# Side-chain changes in a nanobody against a minor tail protein

The target is the minor tail protein from Azeevirinae.

Target sequence: MGQIRTTKTVDTAYALADAELHGSTVTITIDGHAPETGTVSAHPTLPHGYWRFRPISGHRAPLSFHSSDVTEVIFE

Starting nanobody, numbered sequentially rather than by an antibody scheme: EVQLLESGGGEVQPGGSLRLSCAASGFTVDNRYMSWYRQAPGKQREWVSTILPGDITNYAESVKGRFTISRDNAKNTLYLQMSSLRAEDTAVYYCAKSNILDDETGTVTPSYWGQGTLVTVKP

Predicted starting complex, target first:
């Protein structure tokens, strides 16, 4: 269990922004997918609301997602 | 709840046209990763087309120039306009919403699927 749990929408947007600002490691649950641990940053070129997730381990490439598809952010 | 409902499949002669629809609920289709896939009998499901934010479209080589993906944000509906249909296009067609795009490959991972609509192209 992480330090902060959020639910959808407005709280998720604040959690992602806070994680980016502080470089926090988070466990993020993107709807329909298993939780993954890593870091987040706002997507540099996609429309507002899009983010990039960088897994902390494994060989998986960074992922792009929309904040509205996130159901949970846990700060590690 | 995300739900996707395909319609518009049917039988058609070679060279004919069909338009498939995918009615979405539980989210808006605007600026989301939306795709069509198809599965022929006895084969694995294969990617057909994806529409990305900014209405950027991509197609499998086998359908390029014949199929057009689009969306109507007012109706919250995704479309696949198929023309110049061939026997090898016979398949169940699935609408998909993908919540993840891989930044290295530019490919999407489907998160939700519709039930499918059958397209049969007769000899």
């Amino acid at each position: 269990m992480g330090q902060i749990r959020t639910t959808k929408t407005v709280d998720t947007a604040y959690a992602l922004a806070d994680a980016e600002l502080h470089g926090s490691t988070v466990t993020i649950t993107i709807d329909g997918h298993a939780p993954e641990t890593g870091t987040v940053s706002a997507h540099p070129t996609l429309p507002h609301g899009y983010w990039r997730f960088r897994p902390i381990s494994g060989h998986r490439a960074p992922l792009s997602f929309h904040s509205s598809d996130v159901t949970e952010v846990i700060f590690e | 709840e995300v739900q996707l409902l395909e319609s518009g499949g049917g039988e058609v002669q070679p060279g004919g046209s069909l338009r498939l629809s995918c009615a979405a609920s539980g989210f808006t289709v605007d600026n989301r990763y939306m795709s069509w896939y198809r599965q022929a009998p006895g084969k694995q499901r294969e990617w057909v087309s994806t529409i990305l934010p900014g209405d950027i479209t991509n197609y499998a080589e086998s359908v390029k120039g014949r199929f057009t993906i689009s969306r109507d944000n007012a109706k919250n509906t995704l479309y696949l306009q198929m023309s110049s249909l061939r026997a090898e296009d016979t398949a169940v067609y699935y609408c998909a919403k993908s919540n993840i795009l891989d930044d290295e490959t530019g490919t999407v991972t489907p998160s939700y699927w519709g039930q499918g609509t059958l397209v049969t192209v007769k000899p």

Every structure here, and every verdict on whether binding rises, falls or holds, is computed rather than measured.

## CDR3 and the target's loops

Round 1. D102Y replaces the binder's Asp102, a CDR3 residue that only grazes the target's Ala61, Pro62 and Leu63. Should this variant bind worse than the starting design?

Prediction: No, it is expected to bind better, and it becomes the template, the best design so far. Tyr102 rests against the target's Ala61 and Leu63, nonpolar residues that probably suit an aromatic ring better than a carboxylate. Other contacts shift too, including a new salt bridge from binder Arg32 to target Asp69.

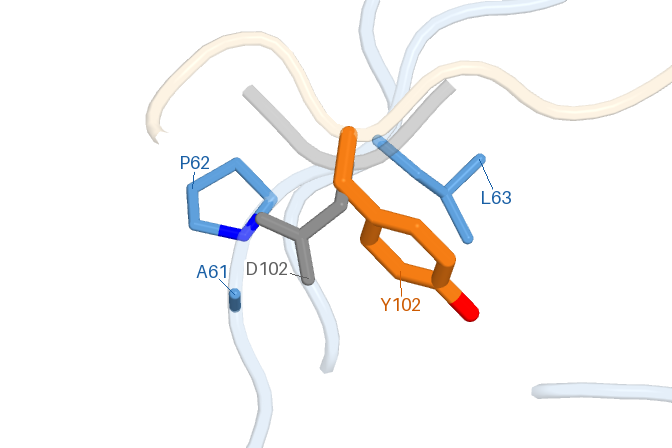
D102Y, with the old side chain in gray, the new one in orange and the target's Ala61, Pro62 and Leu63 in blue. Dashes in these pictures mark polar contacts in a single prediction; the discussion ignores those that don't recur across predictions.

Round 2. The binder's Ser111, in CDR3, hydrogen-bonds to the target's His33. Assume S111T is introduced. Is binding predicted to drop?

Prediction: No, it is predicted to rise, and S111T joins the template. Thr111 keeps the hydrogen bond and also meets the target's Gly32, although some CDR3 contacts elsewhere are lost. The added methyl group plausibly fills space beside the glycine without sacrificing the hydroxyl.

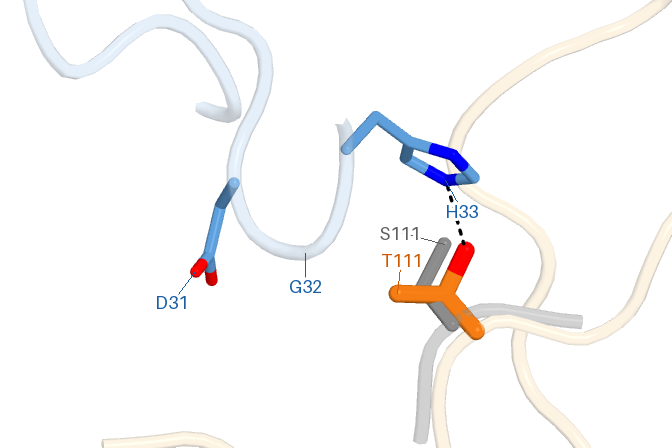
S111T beside the target's Asp31, Gly32 and His33.

## CDR1 and CDR2 around the target's Tyr50

Round 3. The binder's Arg32, in CDR1, lies against the target's His66 and hydrogen-bonds to both His66 and Ser68. In the model, does R32K tighten or loosen the complex?

Prediction: Neither; modelled binding is about the same, and the template keeps arginine. Lys32 still lies against His66 but makes neither hydrogen bond. A long, positively charged side chain may matter more here than those particular bonds.

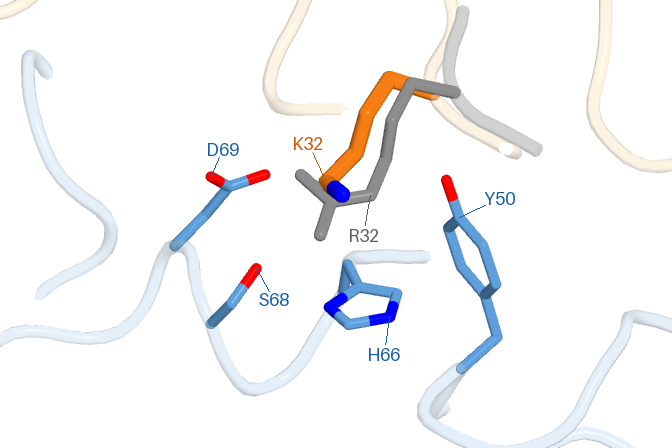
R32K with the target's Tyr50, His66, Ser68 and Asp69.

Round 4. The binder's Pro53, in CDR2, nestles against the target's Leu46, Pro47 and Tyr50. Should the P53L variant bind worse than the template?

Prediction: Yes, it is expected to bind far worse, so proline stays. Leu53 touches the same target residues, so the contacts do not explain the loss. Proline's compact ring may fit this patch more closely, or hold CDR2 in a useful shape.

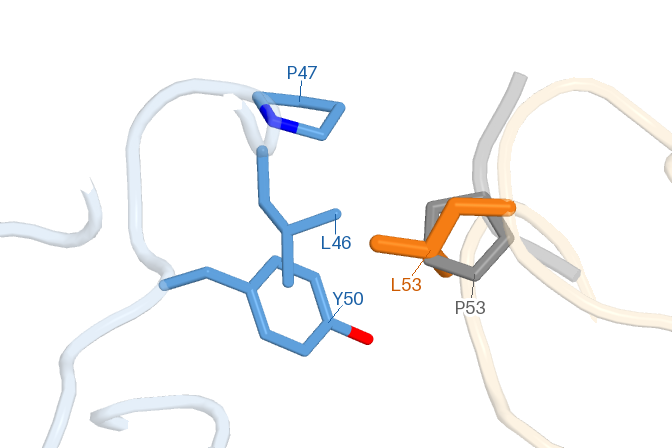
P53L against the target's Leu46, Pro47 and Tyr50.

## Around the target's Asp31 and Asp69

Round 5. The binder's Thr111 touches the target's Gly32 and hydrogen-bonds to its His33. If T111H is introduced, is binding predicted to drop?

Prediction: Yes, it is predicted to drop steeply, and threonine is retained. His111 contacts Gly32 and hydrogen-bonds to its backbone, while target His33 bonds to binder Tyr102 instead. Serine and threonine both offer His33 a small hydroxyl side chain, which a bulkier ring apparently cannot replace.

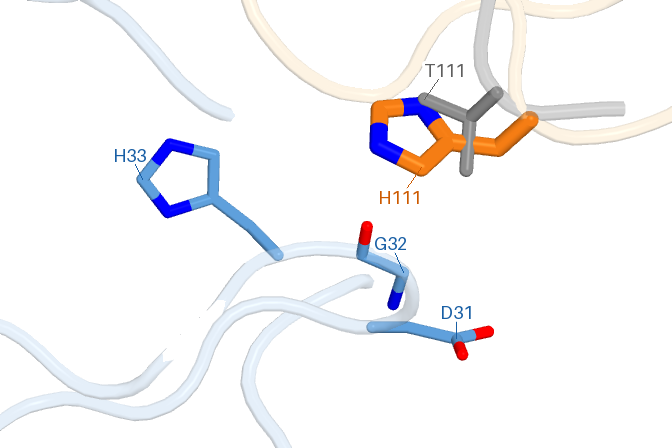
T111H near the target's Asp31, Gly32 and His33.

Round 6. The binder's Asn99, in CDR3, hydrogen-bonds to the backbone of target Asp31 and sits against target Asp69. Does N99Y tighten or loosen the modelled complex?

Prediction: It greatly loosens the modelled complex and is dropped. Tyr99 cannot be placed reliably, so its contacts are unknown. The ring may be unable to reproduce the short amide's bond to the backbone.

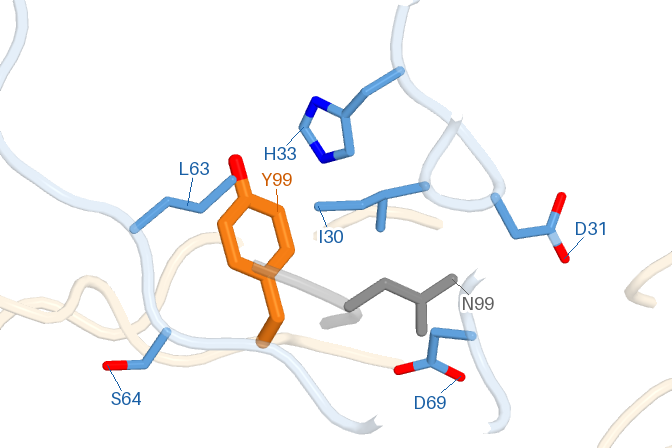
N99Y among target residues including Ile30, Asp31, His33 and Asp69.

Round 7. R32Y puts an aromatic ring where the binder's Arg32 hydrogen-bonds to the target's His66 and Ser68. Should this variant bind worse than the template?

Prediction: Yes, predicted binding is far worse, and arginine stays. Tyr32 contacts the target's His66 and Asp69 and bonds to Ser68, but binder Asn31 loses target Pro47, and binder Pro53 loses target Leu46. Since lysine is tolerated, the cause may be the loss of positive charge near Asp69, or a rigid ring displacing its neighbours.

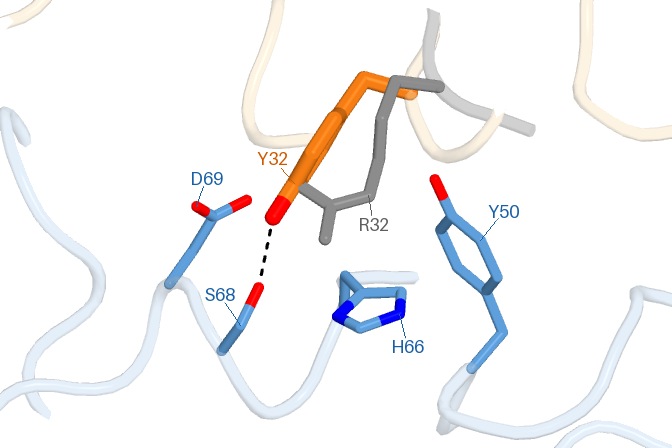
R32Y with the target's Tyr50, His66, Ser68 and Asp69.

Round 8. Suppose N99R replaces the binder's Asn99, the amide bonded to the backbone of target Asp31. Is binding predicted to drop?

Prediction: Yes, a large drop is predicted, and the template is unchanged. The model gives Arg99 no dependable position. A positive charge might seem attractive near the target's Asp31 and Asp69, but length and bonding geometry probably count for more.

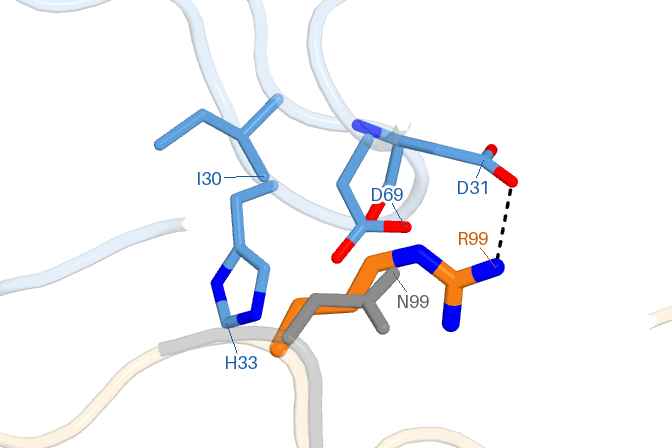
N99R near the target's Ile30, Asp31, His33 and Asp69.

## CDR3 beside the target's Pro62

Round 9. The binder's Glu104, in CDR3, leans on the target's Pro62. In the model, does E104V tighten or loosen the complex?

Prediction: Neither; computed binding is about level, and glutamate remains. Val104 only brushes Pro62. Losing both the charge and most of the contact at no clear cost suggests that this position contributes little.

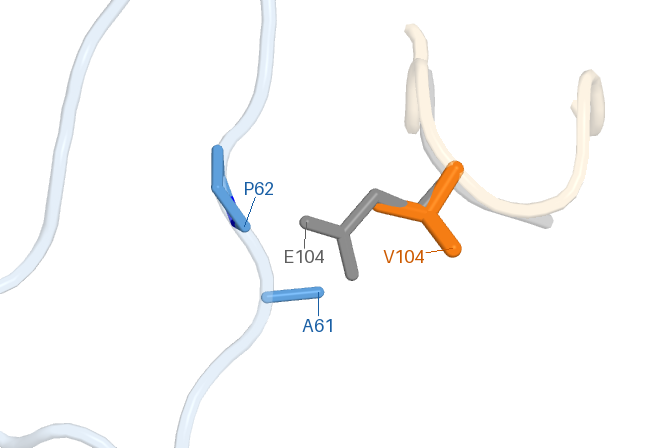
E104V beside the target's Ala61 and Pro62.

Round 10. In the template, the binder's Asp103 forms a salt bridge with target Arg52, a hydrogen bond with target Ser64 and, in this model, a backbone-to-backbone bond with target Pro62. Should the D103S variant bind worse?

Prediction: No, it is expected to bind about as well, and the template keeps aspartate. Ser103 retains only the backbone bond. The salt bridge may bring little net gain, since charged groups give up favorable interactions with water in order to pair.

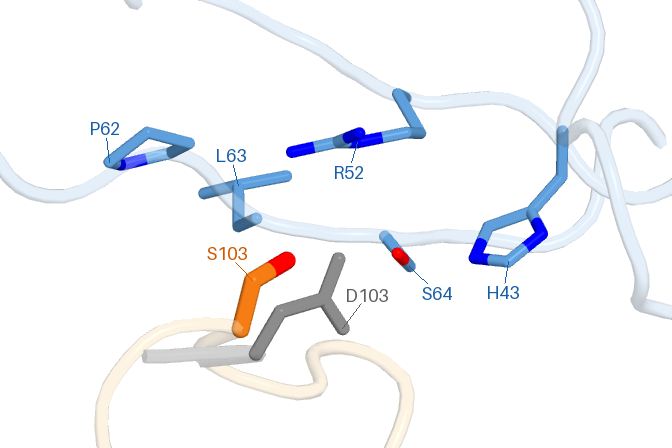
D103S with target residues including Arg52, Pro62 and Ser64.

## CDR1 and the start of CDR3

Round 11. The binder's Asn31, in CDR1, touches the target's Pro47 and uses its backbone to hydrogen-bond to the target's Tyr50. Assume N31W is introduced. Is binding predicted to drop?

Prediction: Yes, it is predicted to drop, so asparagine stays. Trp31 preserves both interactions, but binder Pro53 loses touch with Pro47, while binder Thr109 gains contact with target His33. The large nonpolar ring may suit this spot less well than a small polar group.

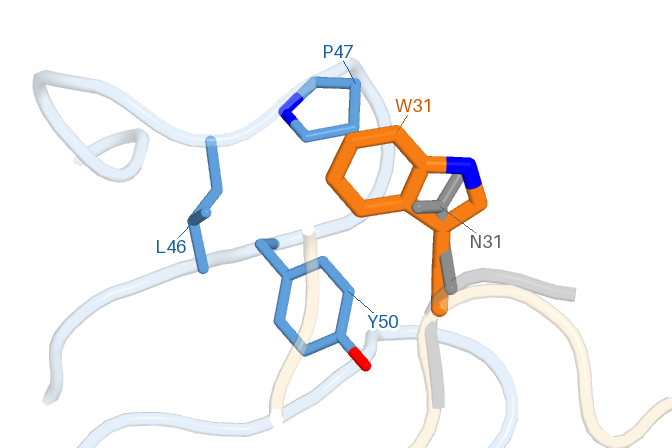
N31W near the target's Leu46, Pro47 and Tyr50.

Round 12. N99P places proline where the binder's Asn99 meets the target's Asp31 backbone and Asp69. Does it tighten or loosen the modelled complex?

Prediction: The modelled complex is much looser, and the change is discarded. Pro99 still touches Asp69 but cannot donate a hydrogen bond to Asp31, and binder Thr111 loses its bond to target His33. Both losses probably contribute, and proline may also strain the loop.

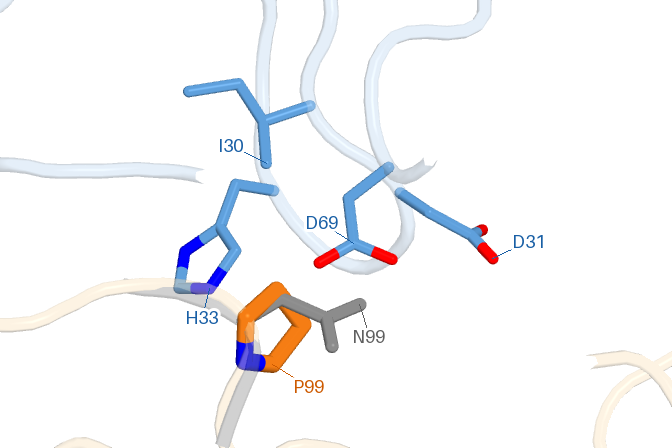
N99P with the target's Ile30, Asp31, His33 and Asp69.

Round 13. N31L swaps the binder's Asn31, which contacts target Pro47 and Tyr50, for a nonpolar residue of similar size. Should this variant bind worse than the template?

Prediction: Yes, it is expected to bind worse and is not kept. Leu31 makes the same contacts, though binder Tyr112 no longer rests against target Asp31. The local contacts offer no explanation, but leucine and tryptophan together hint that polarity is useful here.

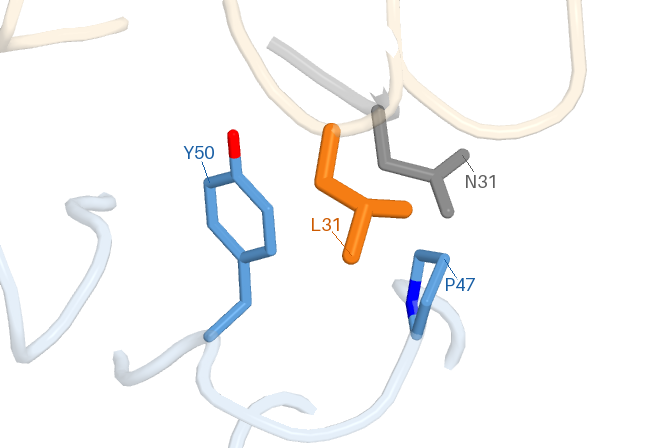
N31L beside the target's Pro47 and Tyr50.

Round 14. Suppose N99L removes the binder amide that bonds to the target's Asp31 backbone, leaving a similarly branched side chain. Is binding predicted to drop?

Prediction: Yes, it is predicted to fall sharply, and asparagine remains. The placement of Leu99 is uncertain. Because leucine roughly matches asparagine's shape, the result points toward the missing polar group rather than bulk alone.

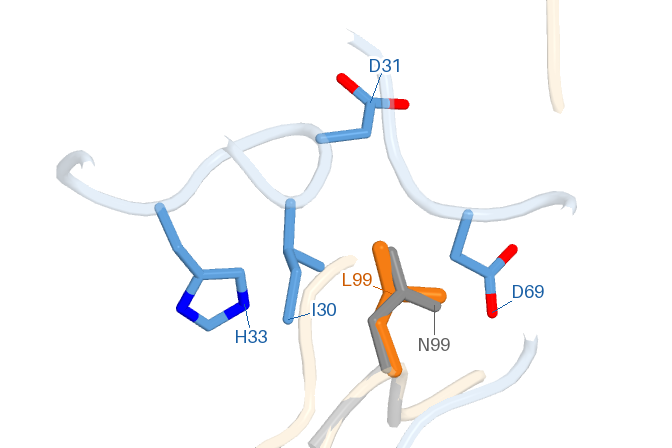
N99L near the target's Ile30, Asp31, His33 and Asp69.

Round 15. The binder's Ile100, in CDR3, sits among the target's Ile30, His33 and Leu63. In the model, does I100H tighten or loosen the complex?

Prediction: It loosens the modelled complex greatly, so isoleucine stays. His100 still touches His33 and Leu63 but loses Ile30. A flat, polar ring is probably a poor substitute for a branched hydrocarbon in this largely hydrophobic site.

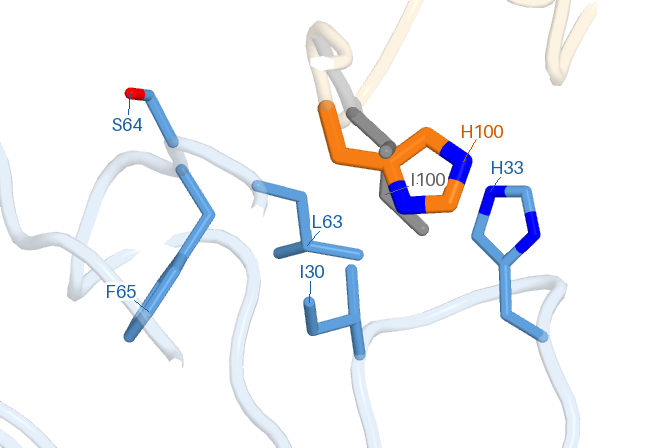
I100H among target residues including Ile30, His33 and Leu63.

Round 16. N99M offers a flexible, nonpolar chain in place of the binder's Asn99, which contacts the target's Asp31 backbone and Asp69. Should this variant bind worse than the template?

Prediction: Yes, predicted binding is far worse, and the template stands. Met99 reaches the target's Ile30, Asp31 and Asp69 but lacks the hydrogen bond. Broader contact apparently cannot make up for that bond.

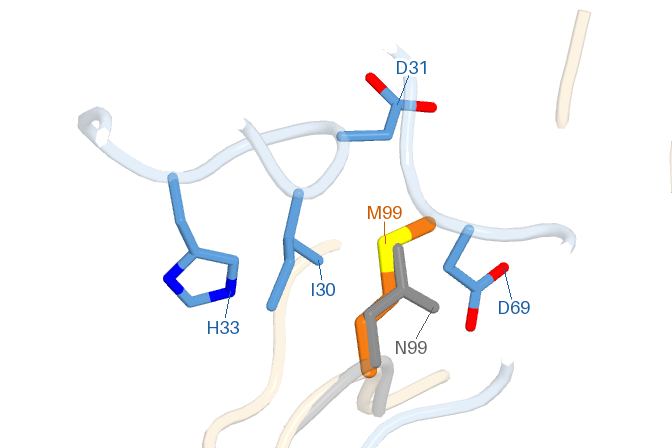
N99M with the target's Ile30, Asp31, His33 and Asp69.

Round 17. The binder's Leu101, in CDR3, shares a backbone-to-backbone hydrogen bond with Ser64, on a target strand. If L101I is introduced, is binding predicted to drop?

Prediction: No, it is predicted to rise, and L101I enters the template. Ile101 keeps the backbone bond and also fits closely against Ser64. Isoleucine branches near the backbone and favors extended conformations, which may steady this pairing.

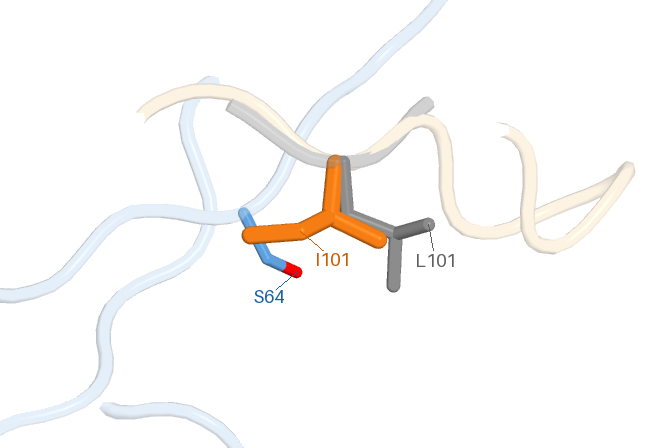
L101I beside the target's Ser64.

Round 18. The binder's Tyr33, in CDR1, lies against the target's Tyr50. Does Y33L tighten or loosen the modelled complex?

Prediction: It loosens the modelled complex, and tyrosine is retained. Leu33 scarcely reaches Tyr50, suggesting that this contact needs the length and broad face of an aromatic side chain.

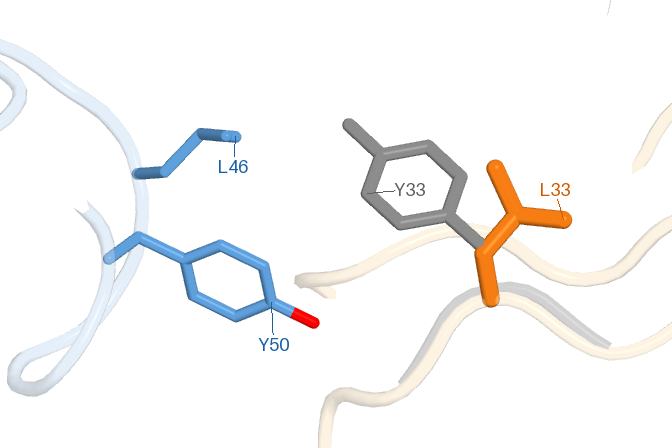
Y33L near the target's Leu46 and Tyr50.

## The whole interface

The best design carries D102Y/S111T/L101I. It is predicted to bind far better than the starting nanobody, and its interface is modelled with confidence.

Final sequence: EVQLLESGGGEVQPGGSLRLSCAASGFTVDNRYMSWYRQAPGKQREWVSTILPGDITNYAESVKGRFTISRDNAKNTLYLQMSSLRAEDTAVYYCAKSNIIYDETGTVTPTYWGQGTLVTVKP

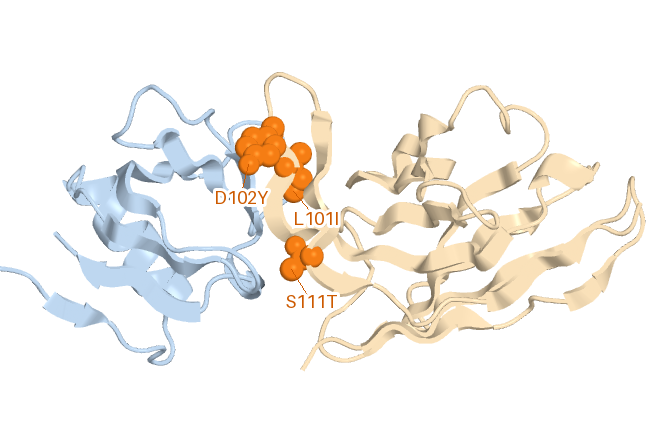
The final complex, with the target in pale blue, the binder in pale orange and the side chains changed by D102Y/S111T/L101I as orange spheres.

The predictions favor a binder whose CDR3 grips the target's Ile30 to His33 segment and its strand at Leu63 and Ser64. Binder position 99 calls for asparagine, probably for its bond to the target's Asp31 backbone. Next come a branched hydrocarbon at 100, isoleucine rather than leucine at 101, and tyrosine rather than aspartate at 102. Position 111 does best with threonine, which combines a hydroxyl for target His33 with contact at target Gly32.

In the binder's other loops, the predictions favor small, polar Asn31, aromatic Tyr33 and compact Pro53 around the target's Pro47 and Tyr50, with arginine or lysine at binder position 32 near the target's His66 and Asp69. Binder positions 103 and 104 appear more forgiving, each giving up its negative charge with little predicted effect.

The changes to avoid in the binder are replacing Asn99, putting histidine at 100 or 111, and putting tyrosine at 32 or leucine at 53. Hydrophobic residues at 31 and leucine at 33 carry smaller but clear predicted costs.